# An antibody Fv against a Sel1 repeat protein

The target is a Sel1 repeat family protein from Verrucomicrobiota.

Target sequence: MNERIGELKIKAQNGDVHAQTYLGYIYEMGRGVNKHLRESSQWYLMAAKSGNRYAIEALEEIRRSSTGL

Starting Fv, numbered sequentially along each chain: VH: QVQLQQSGPRLVRPSQTLSLTCAISGDSITNPYDSWNWIRQSPSRGLEWLGYTFYLDRWNNDYAVSVKSRITVNPDTSRNQFTLQLNSVTPEDTALYYCARILPILHDWYWGQGTLVTVSS VL: QSALTQPASVSGSPGQSITISCTGTSSIIGNSRFVSWYQQHPDKAPKVLLYYASLRASGVSSRFSGSKSGNTASLTISGLQAEDQADYHCSSYLSSGSYVFGGGTKLTVL

Folding the sequences together gives this model.
Amino acid sequence: MNERIGELKIKAQNGDVHAQTYLGYIYEMGRGVNKHLRESSQWYLMAAKSGNRYAIEALEEIRRSSTGL
Amino acid sequence: QVQLQQSGPRLVRPSQTLSLTCAISGDSITNPYDSWNWIRQSPSRGLEWLGYTFYLDRWNNDYAVSVKSRITVNPDTSRNQFTLQLNSVTPEDTALYYCARILPILHDWYWGQGTLVTVSS
Amino acid sequence: QSALTQPASVSGSPGQSITISCTGTSSIIGNSRFVSWYQQHPDKAPKVLLYYASLRASGVSSRFSGSKSGNTASLTISGLQAEDQADYHCSSYLSSGSYVFGGGTKLTVL
Repeated sequence: MNERIGELKIKAQNGDVHAQTYLGYIYEMGRGVNKHLRESSQWYLMAAKSGNRYAIEALEEIRRSSTGL
Repeated sequence: QVQLQQSGPRLVRPSQTLSLTCAISGDSITNPYDSWNWIRQSPSRGLEWLGYTFYLDRWNNDYAVSVKSRITVNPDTSRNQFTLQLNSVTPEDTALYYCARILPILHDWYWGQGTLVTVSS
Repeated sequence: QSALTQPASVSGSPGQSITISCTGTSSIIGNSRFVSWYQQHPDKAPKVLLYYASLRASGVSSRFSGSKSGNTASLTISGLQAEDQADYHCSSYLSSGSYVFGGGTKLTVL
């Protein structure tokens, strides 16, 4: 069975916090996709609204990392 | 319950290729939330991550810089297993080799039983 | 030479608290949130204790805690018990996609 990024995005859009957090992670790190911090932050924000601690910490790190640019 | 079962030779001669296999049960090798890793441990160097494979739209691999020119990690979907090939081994490659399932974001770690590989003539 | 420096050994008596340090560079520890700690008993594979420097893995006692300050991550074991005698490893997952490990620390419970 193969999982596609499009299927993960559908799950995330439907409220799957695990999928939201993972999409944030893969775009932050460039894991299997090109790194894309704007998209990463959008997914992490959805997970953070549900209280996901990883997503909250990741958003803080992304904000901190990008202020010098 | 995820289980990892390793197999392969325990003695390899210098300049040859070390090949190990890790069979997966209780999870799919194509699960996008997982990465499938090889790690080795020796008394002198401790734990060393060697590389991984994972599936997300395609197979993705990365390897430790120290072995990148000599290593391949290959998935086999039909057998639900992955292999390590380390070419041109020397005695410095003698170590206890582990395969591991790693969930980078959830930190669920499942280790194989370990295979002690000796490289000597 | 390990990219992360740990003391080779530490010891403590039952009931005491001990701390194991893990020091790297800013790129390896200071700017990484992906620091993990592992416990390894003899002849066994490592088992994760902490991830993200301070979050306990499922089933791990609250006696294990972690922190990170500057380029040093710390593992603290409170209320030391005989079964805590083991090797302890730190690691970091880098934005380049690599994992790096410390050299390990042997904890002896006296």

All structures and binding changes here are computed predictions, not laboratory measurements.

## The CDR1 loops and VL CDR2

Problem 1. Is VH Tyr33Trp/VL Phe34Val bad news for binding?

Solution. Yes, predicted binding suffers greatly, so the starting design remains the reference, the best design so far. There, VH Tyr33 rests against target Leu8, His18 and Tyr22, and VL Phe34 against target Tyr25, Met29 and Tyr54. The mutant cannot be placed reliably on the target, and neither mutation can be blamed separately.

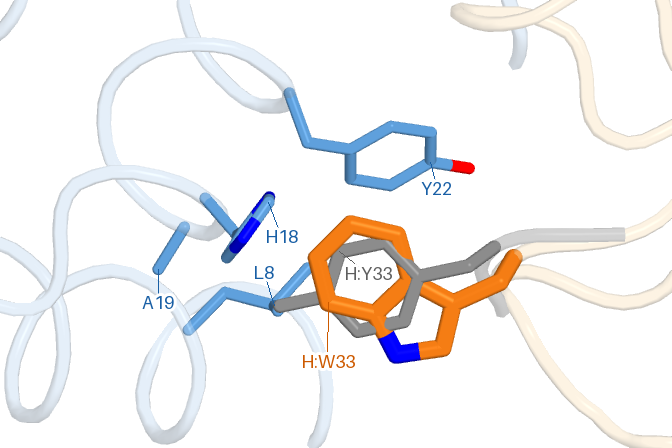
VH Tyr33Trp, with the old side chain gray, the new one orange, and target Leu8, His18, Ala19 and Tyr22 blue. The close-ups each come from a single predicted structure, whose polar contacts are dashed; the discussion ignores those that don't recur across predictions.

Problem 2. Is the VH Asp34Val version a better binder than the reference?

Solution. Yes, it is predicted to be better and becomes the reference. Aspartate forms a backbone hydrogen bond with target Arg31, whereas valine has no stable target contact. The benefit may be indirect: VL Arg33 gains a salt bridge to target Glu61 and VL Tyr93 a hydrogen bond to target Tyr25, although some packing is lost elsewhere.

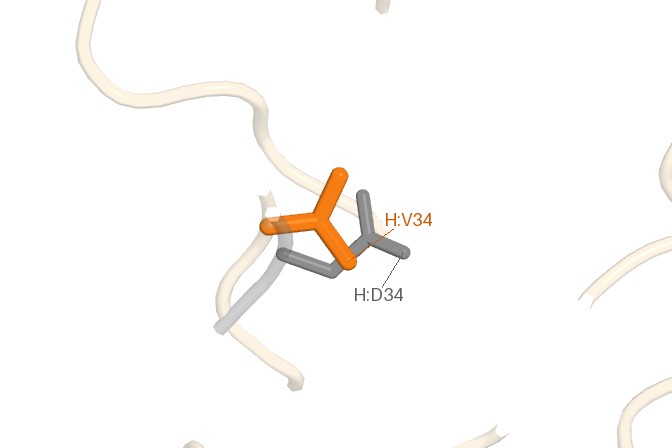
VH Asp34Val, with no target residue near enough to draw.

Problem 3. How does VH Tyr33Val affect the thermodynamic favourability of binding?

Solution. It drops sharply in the prediction. Tyrosine spans target Leu8, His18, Ala19 and Tyr22, but valine keeps only Tyr22, probably because it is too short to cross this patch.

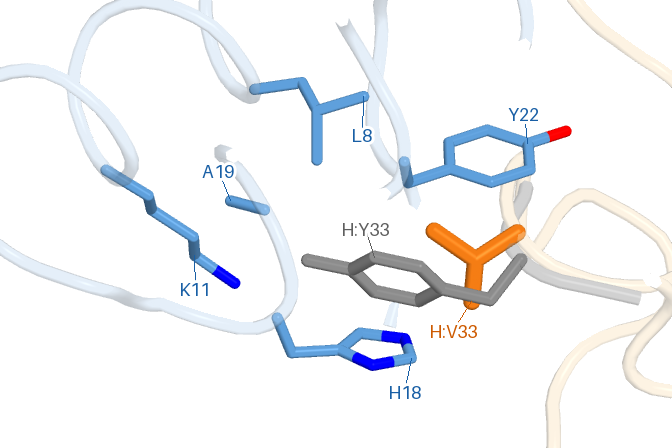
VH Tyr33Val beside target Leu8, Lys11, His18, Ala19 and Tyr22.

Problem 4. Would VL Leu55Arg bind more weakly than the reference, or more strongly?

Solution. More weakly, the prediction says. Leucine lies against target Arg53. Arginine forms a salt bridge with target Glu57, but also puts its positive charge near Arg53, while VL Arg33 loses its bridge to target Glu61. These costs plausibly outweigh the new pairing.

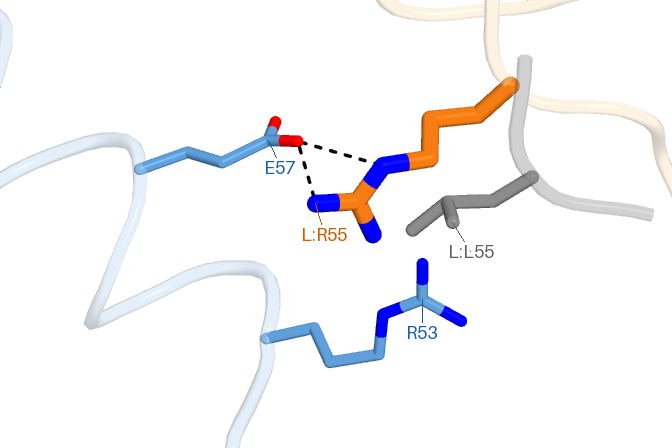
VL Leu55Arg with target Arg53 and Glu57.

Problem 5. Does VH Tyr33Leu/VL Leu55Asp spell trouble for binding?

Solution. Yes, modelled binding suffers badly. The mutations replace the ring on target Leu8, His18, Ala19 and Tyr22 and the leucine on target Arg53. Aspartate might seem suited to that arginine, but this trial yields no trustworthy arrangement from which to read new contacts.

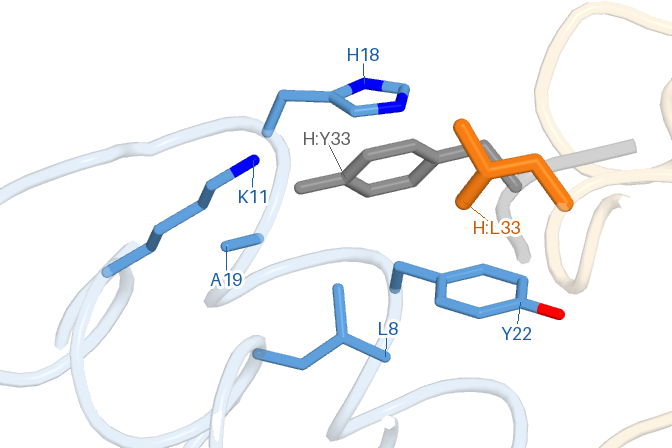
VH Tyr33Leu near target Leu8, Lys11, His18, Ala19 and Tyr22.

## The CDR3 loops and the area around target Arg31

Problem 6. Does VH Ser35Glu/Ile105Phe make a better binder than the reference?

Solution. No, it is predicted to be poorer. VH Glu35 turns a glancing contact with target Arg31 into a salt bridge. VH Phe105 keeps target Thr21 and Tyr54 and adds His18 and Tyr22, but loses Tyr25, which also loses its packing with VL Tyr93. The larger ring may fit poorly, though the trial does not isolate it.

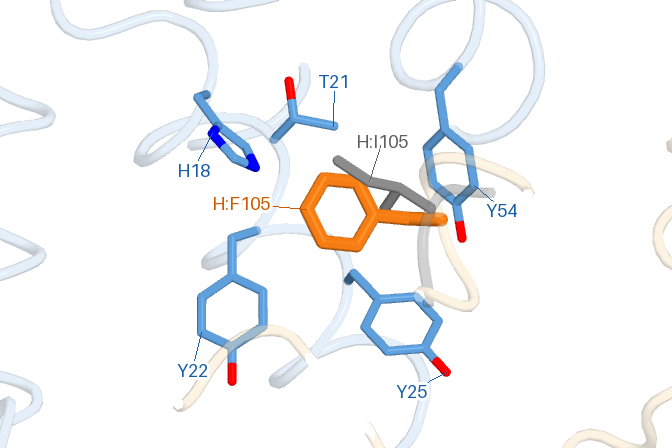
VH Ile105Phe among target His18, Thr21, Tyr22, Tyr25 and Tyr54.

Problem 7. What happens to the favourability of binding with VH Ile105Val/VL Tyr93Glu?

Solution. It is computed to rise, and both mutations enter the reference. VH Val105 keeps target Thr21, Tyr25 and Tyr54 and adds Tyr22, a largely aromatic setting suited to a hydrophobic side chain. VL Glu93 preserves tyrosine's packing and hydrogen bond with target Tyr25, but not its bond to Arg31. The gain could come from either mutation or both.

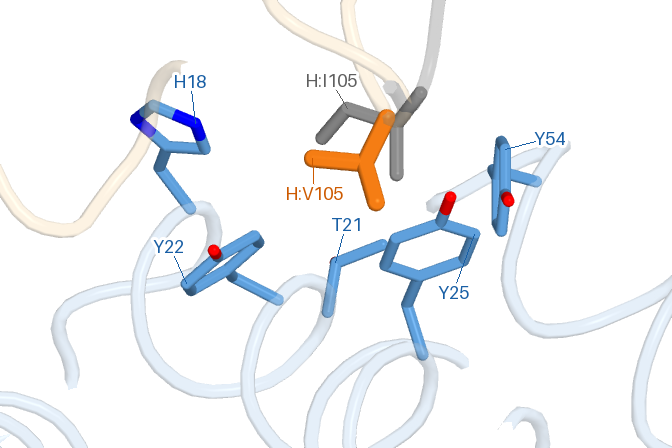
VH Ile105Val among target His18, Thr21, Tyr22, Tyr25 and Tyr54.

Problem 8. Would VH Tyr52Leu weaken binding or strengthen it?

Solution. It is expected to weaken it greatly. Tyrosine only grazes target Arg31, and leucine holds no lasting target contact. On the other chain, VL Tyr52 loses its packing against target Tyr54. These small changes do not explain so large a drop.

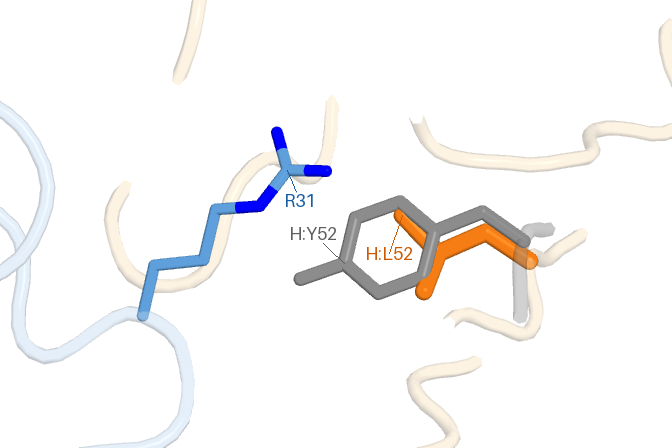
VH Tyr52Leu near target Arg31.

## The VH loops facing target His18 and Tyr54

Problem 9. Is VH Tyr33Ile bad news for binding?

Solution. Yes, predicted binding falls steeply. Like valine, isoleucine retains target Tyr22 but gives up Leu8, His18 and Ala19. Hydrophobicity apparently cannot replace tyrosine's reach.

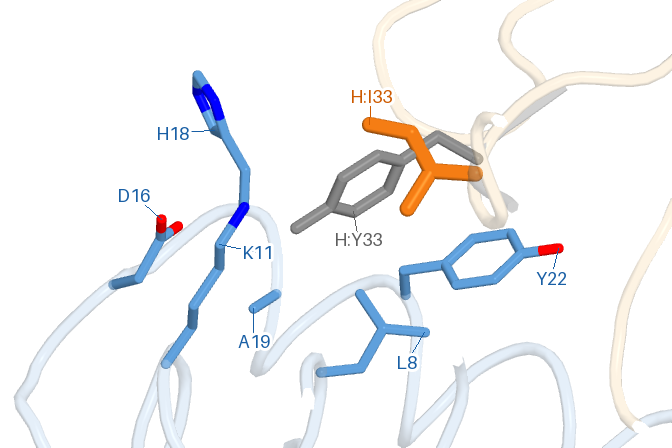
VH Tyr33Ile with target Leu8, Lys11, Asp16, His18, Ala19 and Tyr22.

Problem 10. Is the VH His107Arg version a better binder than the reference?

Solution. No, it is modelled as a poorer one. Histidine sits against target Tyr54, a contact gained in trial 7, while arginine finds no steady partner. A compact ring may suit that tyrosine better than a long, flexible side chain.

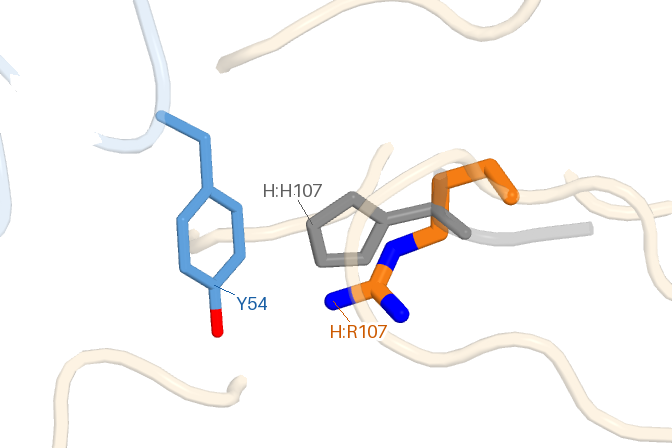
VH His107Arg beside target Tyr54.

Problem 11. How is the favourability of binding affected by VH Leu103Asp?

Solution. It goes up in the prediction, and this variant becomes the reference. Leucine merely brushes target His18, whereas aspartate hydrogen-bonds to it, and VH Pro104 gains packing against target Tyr22. Giving the histidine a polar partner probably accounts for the gain.

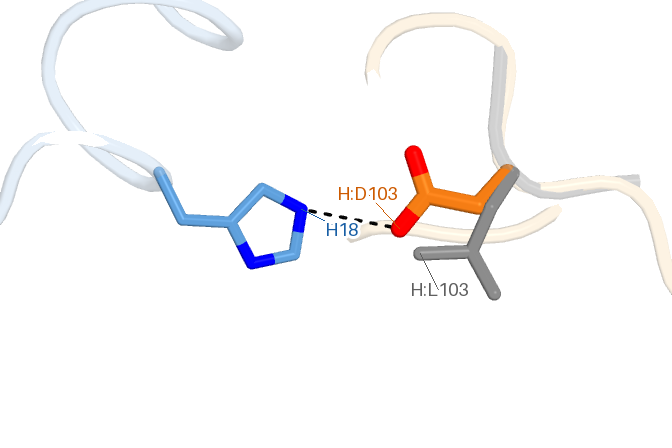
VH Leu103Asp beside target His18.

Problem 12. Would VH Tyr33Ser/Asp103Gln bind more weakly or more strongly?

Solution. Far more weakly, by prediction. Serine keeps target Tyr22 but loses Leu8, His18 and Ala19, and glutamine loses aspartate's hydrogen bond to His18. Both mutations withdraw contacts from the same histidine, so both may contribute.

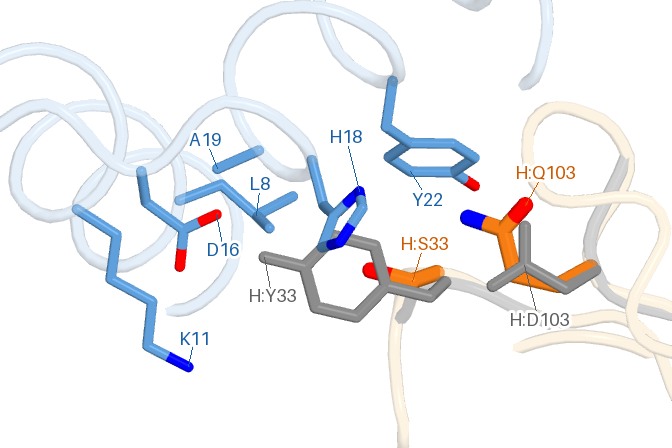
VH Tyr33Ser/Asp103Gln with target Leu8, Lys11, Asp16, His18, Ala19 and Tyr22.

Problem 13. Does VH Tyr33Pro/Val105Ile hurt binding?

Solution. Yes, computed binding suffers severely. Proline leaves tyrosine's patch almost bare, just skimming target Tyr22. Isoleucine meets target Thr21, Tyr22, Tyr25 and Tyr54 as valine does, making proline the likelier, though unproven, cause. VH Pro104 also loses target Tyr22, and VH His107 loses target Tyr54.

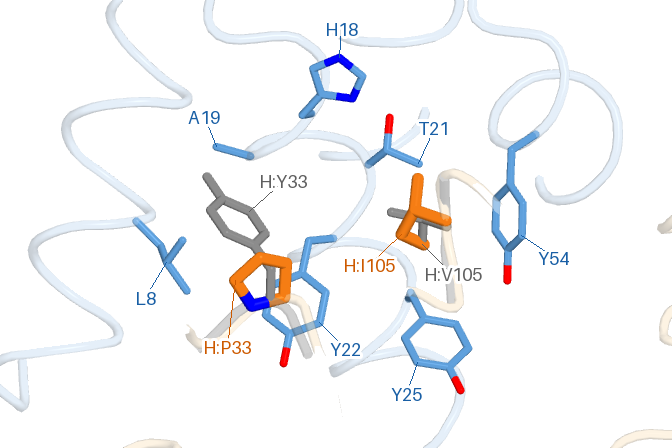
VH Tyr33Pro/Val105Ile with target Leu8, His18, Ala19, Thr21, Tyr22, Tyr25 and Tyr54.

## VL CDR2 and position 33 of each chain

Problem 14. Is VL Arg33Ser/Tyr52Leu a better binder than the reference?

Solution. No, they are predicted to be on par, and the reference stays. Serine still touches target Glu61 but loses arginine's salt bridges to Glu28 and Glu61 and its contact with Ala58. Leucine, like tyrosine, lies against target Tyr54 and Glu57. The bridges may be dispensable, or offset by new packing of VL Tyr51 on target Tyr54 and VL Glu93 on target Met29.

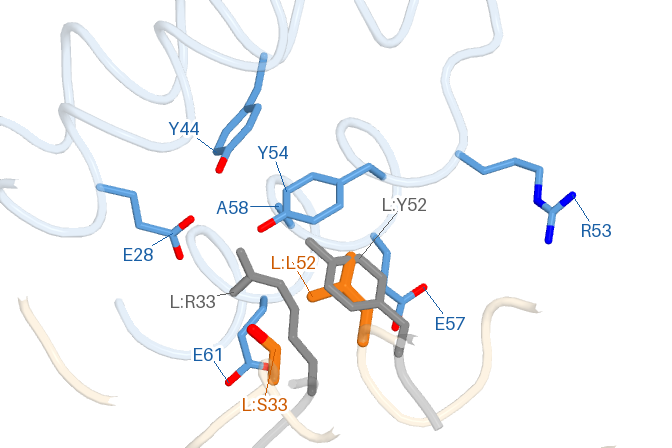
VL Arg33Ser/Tyr52Leu with target residues including Glu28, Tyr54, Glu57, Ala58 and Glu61.

Problem 15. How does VH Tyr33Glu/VL Tyr52Phe affect the favourability of binding?

Solution. It is essentially unaffected in the prediction, so neither mutation is kept. Glutamate loses target Ala19 but still reaches Leu8, His18 and Tyr22, and adds a salt bridge to Lys11. Phenylalanine preserves the packing on target Tyr54 and Glu57. Reach and charge pairing may compensate for the missing VH ring, although glutamate is not tested alone.

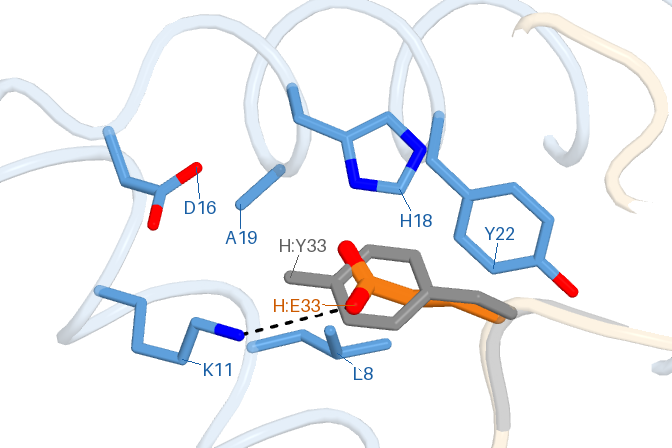
VH Tyr33Glu with target Leu8, Lys11, Asp16, His18, Ala19 and Tyr22.

## The whole interface

The best design, from trial 11, carries VH Asp34Val/Leu103Asp/Ile105Val and VL Tyr93Glu. Its interface is confidently modelled, and its predicted binding is far better than the starting design's.

Final sequence: VH: QVQLQQSGPRLVRPSQTLSLTCAISGDSITNPYVSWNWIRQSPSRGLEWLGYTFYLDRWNNDYAVSVKSRITVNPDTSRNQFTLQLNSVTPEDTALYYCARIDPVLHDWYWGQGTLVTVSS VL: QSALTQPASVSGSPGQSITISCTGTSSIIGNSRFVSWYQQHPDKAPKVLLYYASLRASGVSSRFSGSKSGNTASLTISGLQAEDQADYHCSSELSSGSYVFGGGTKLTVL

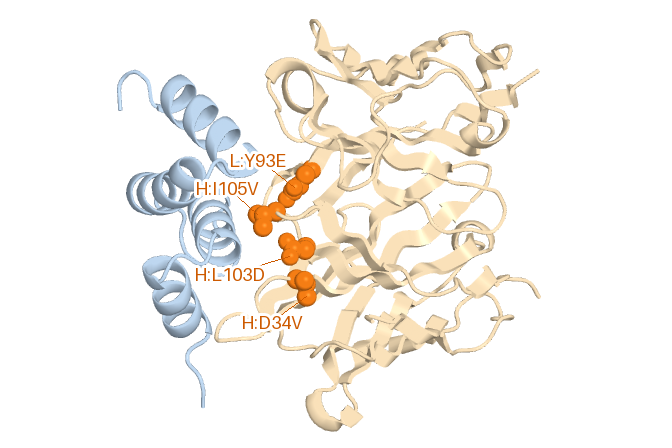
The final complex, with the target pale blue, the binder pale orange and side chains that differ from the start as orange spheres.

The predictions favour a side chain at VH 33 that spans target Leu8, His18 and Tyr22: tyrosine, or possibly glutamate. In VH CDR3, they favour Asp103 hydrogen-bonding to target His18, a compact hydrophobic residue at 105 among the target's tyrosines, and His107 against target Tyr54. They also prefer valine to aspartate at VH 34, while VH Val105 and VL Glu93 are supported only as a pair. VL 33 and VL 52 appear more tolerant.

The predictions argue against valine or isoleucine at VH 33, leucine at VH 52, and arginine at VH 107 or VL 55. Tryptophan, leucine, serine and proline at VH 33, and phenylalanine at VH 105, are also suspect, though each fares poorly alongside another mutation and is never tested alone.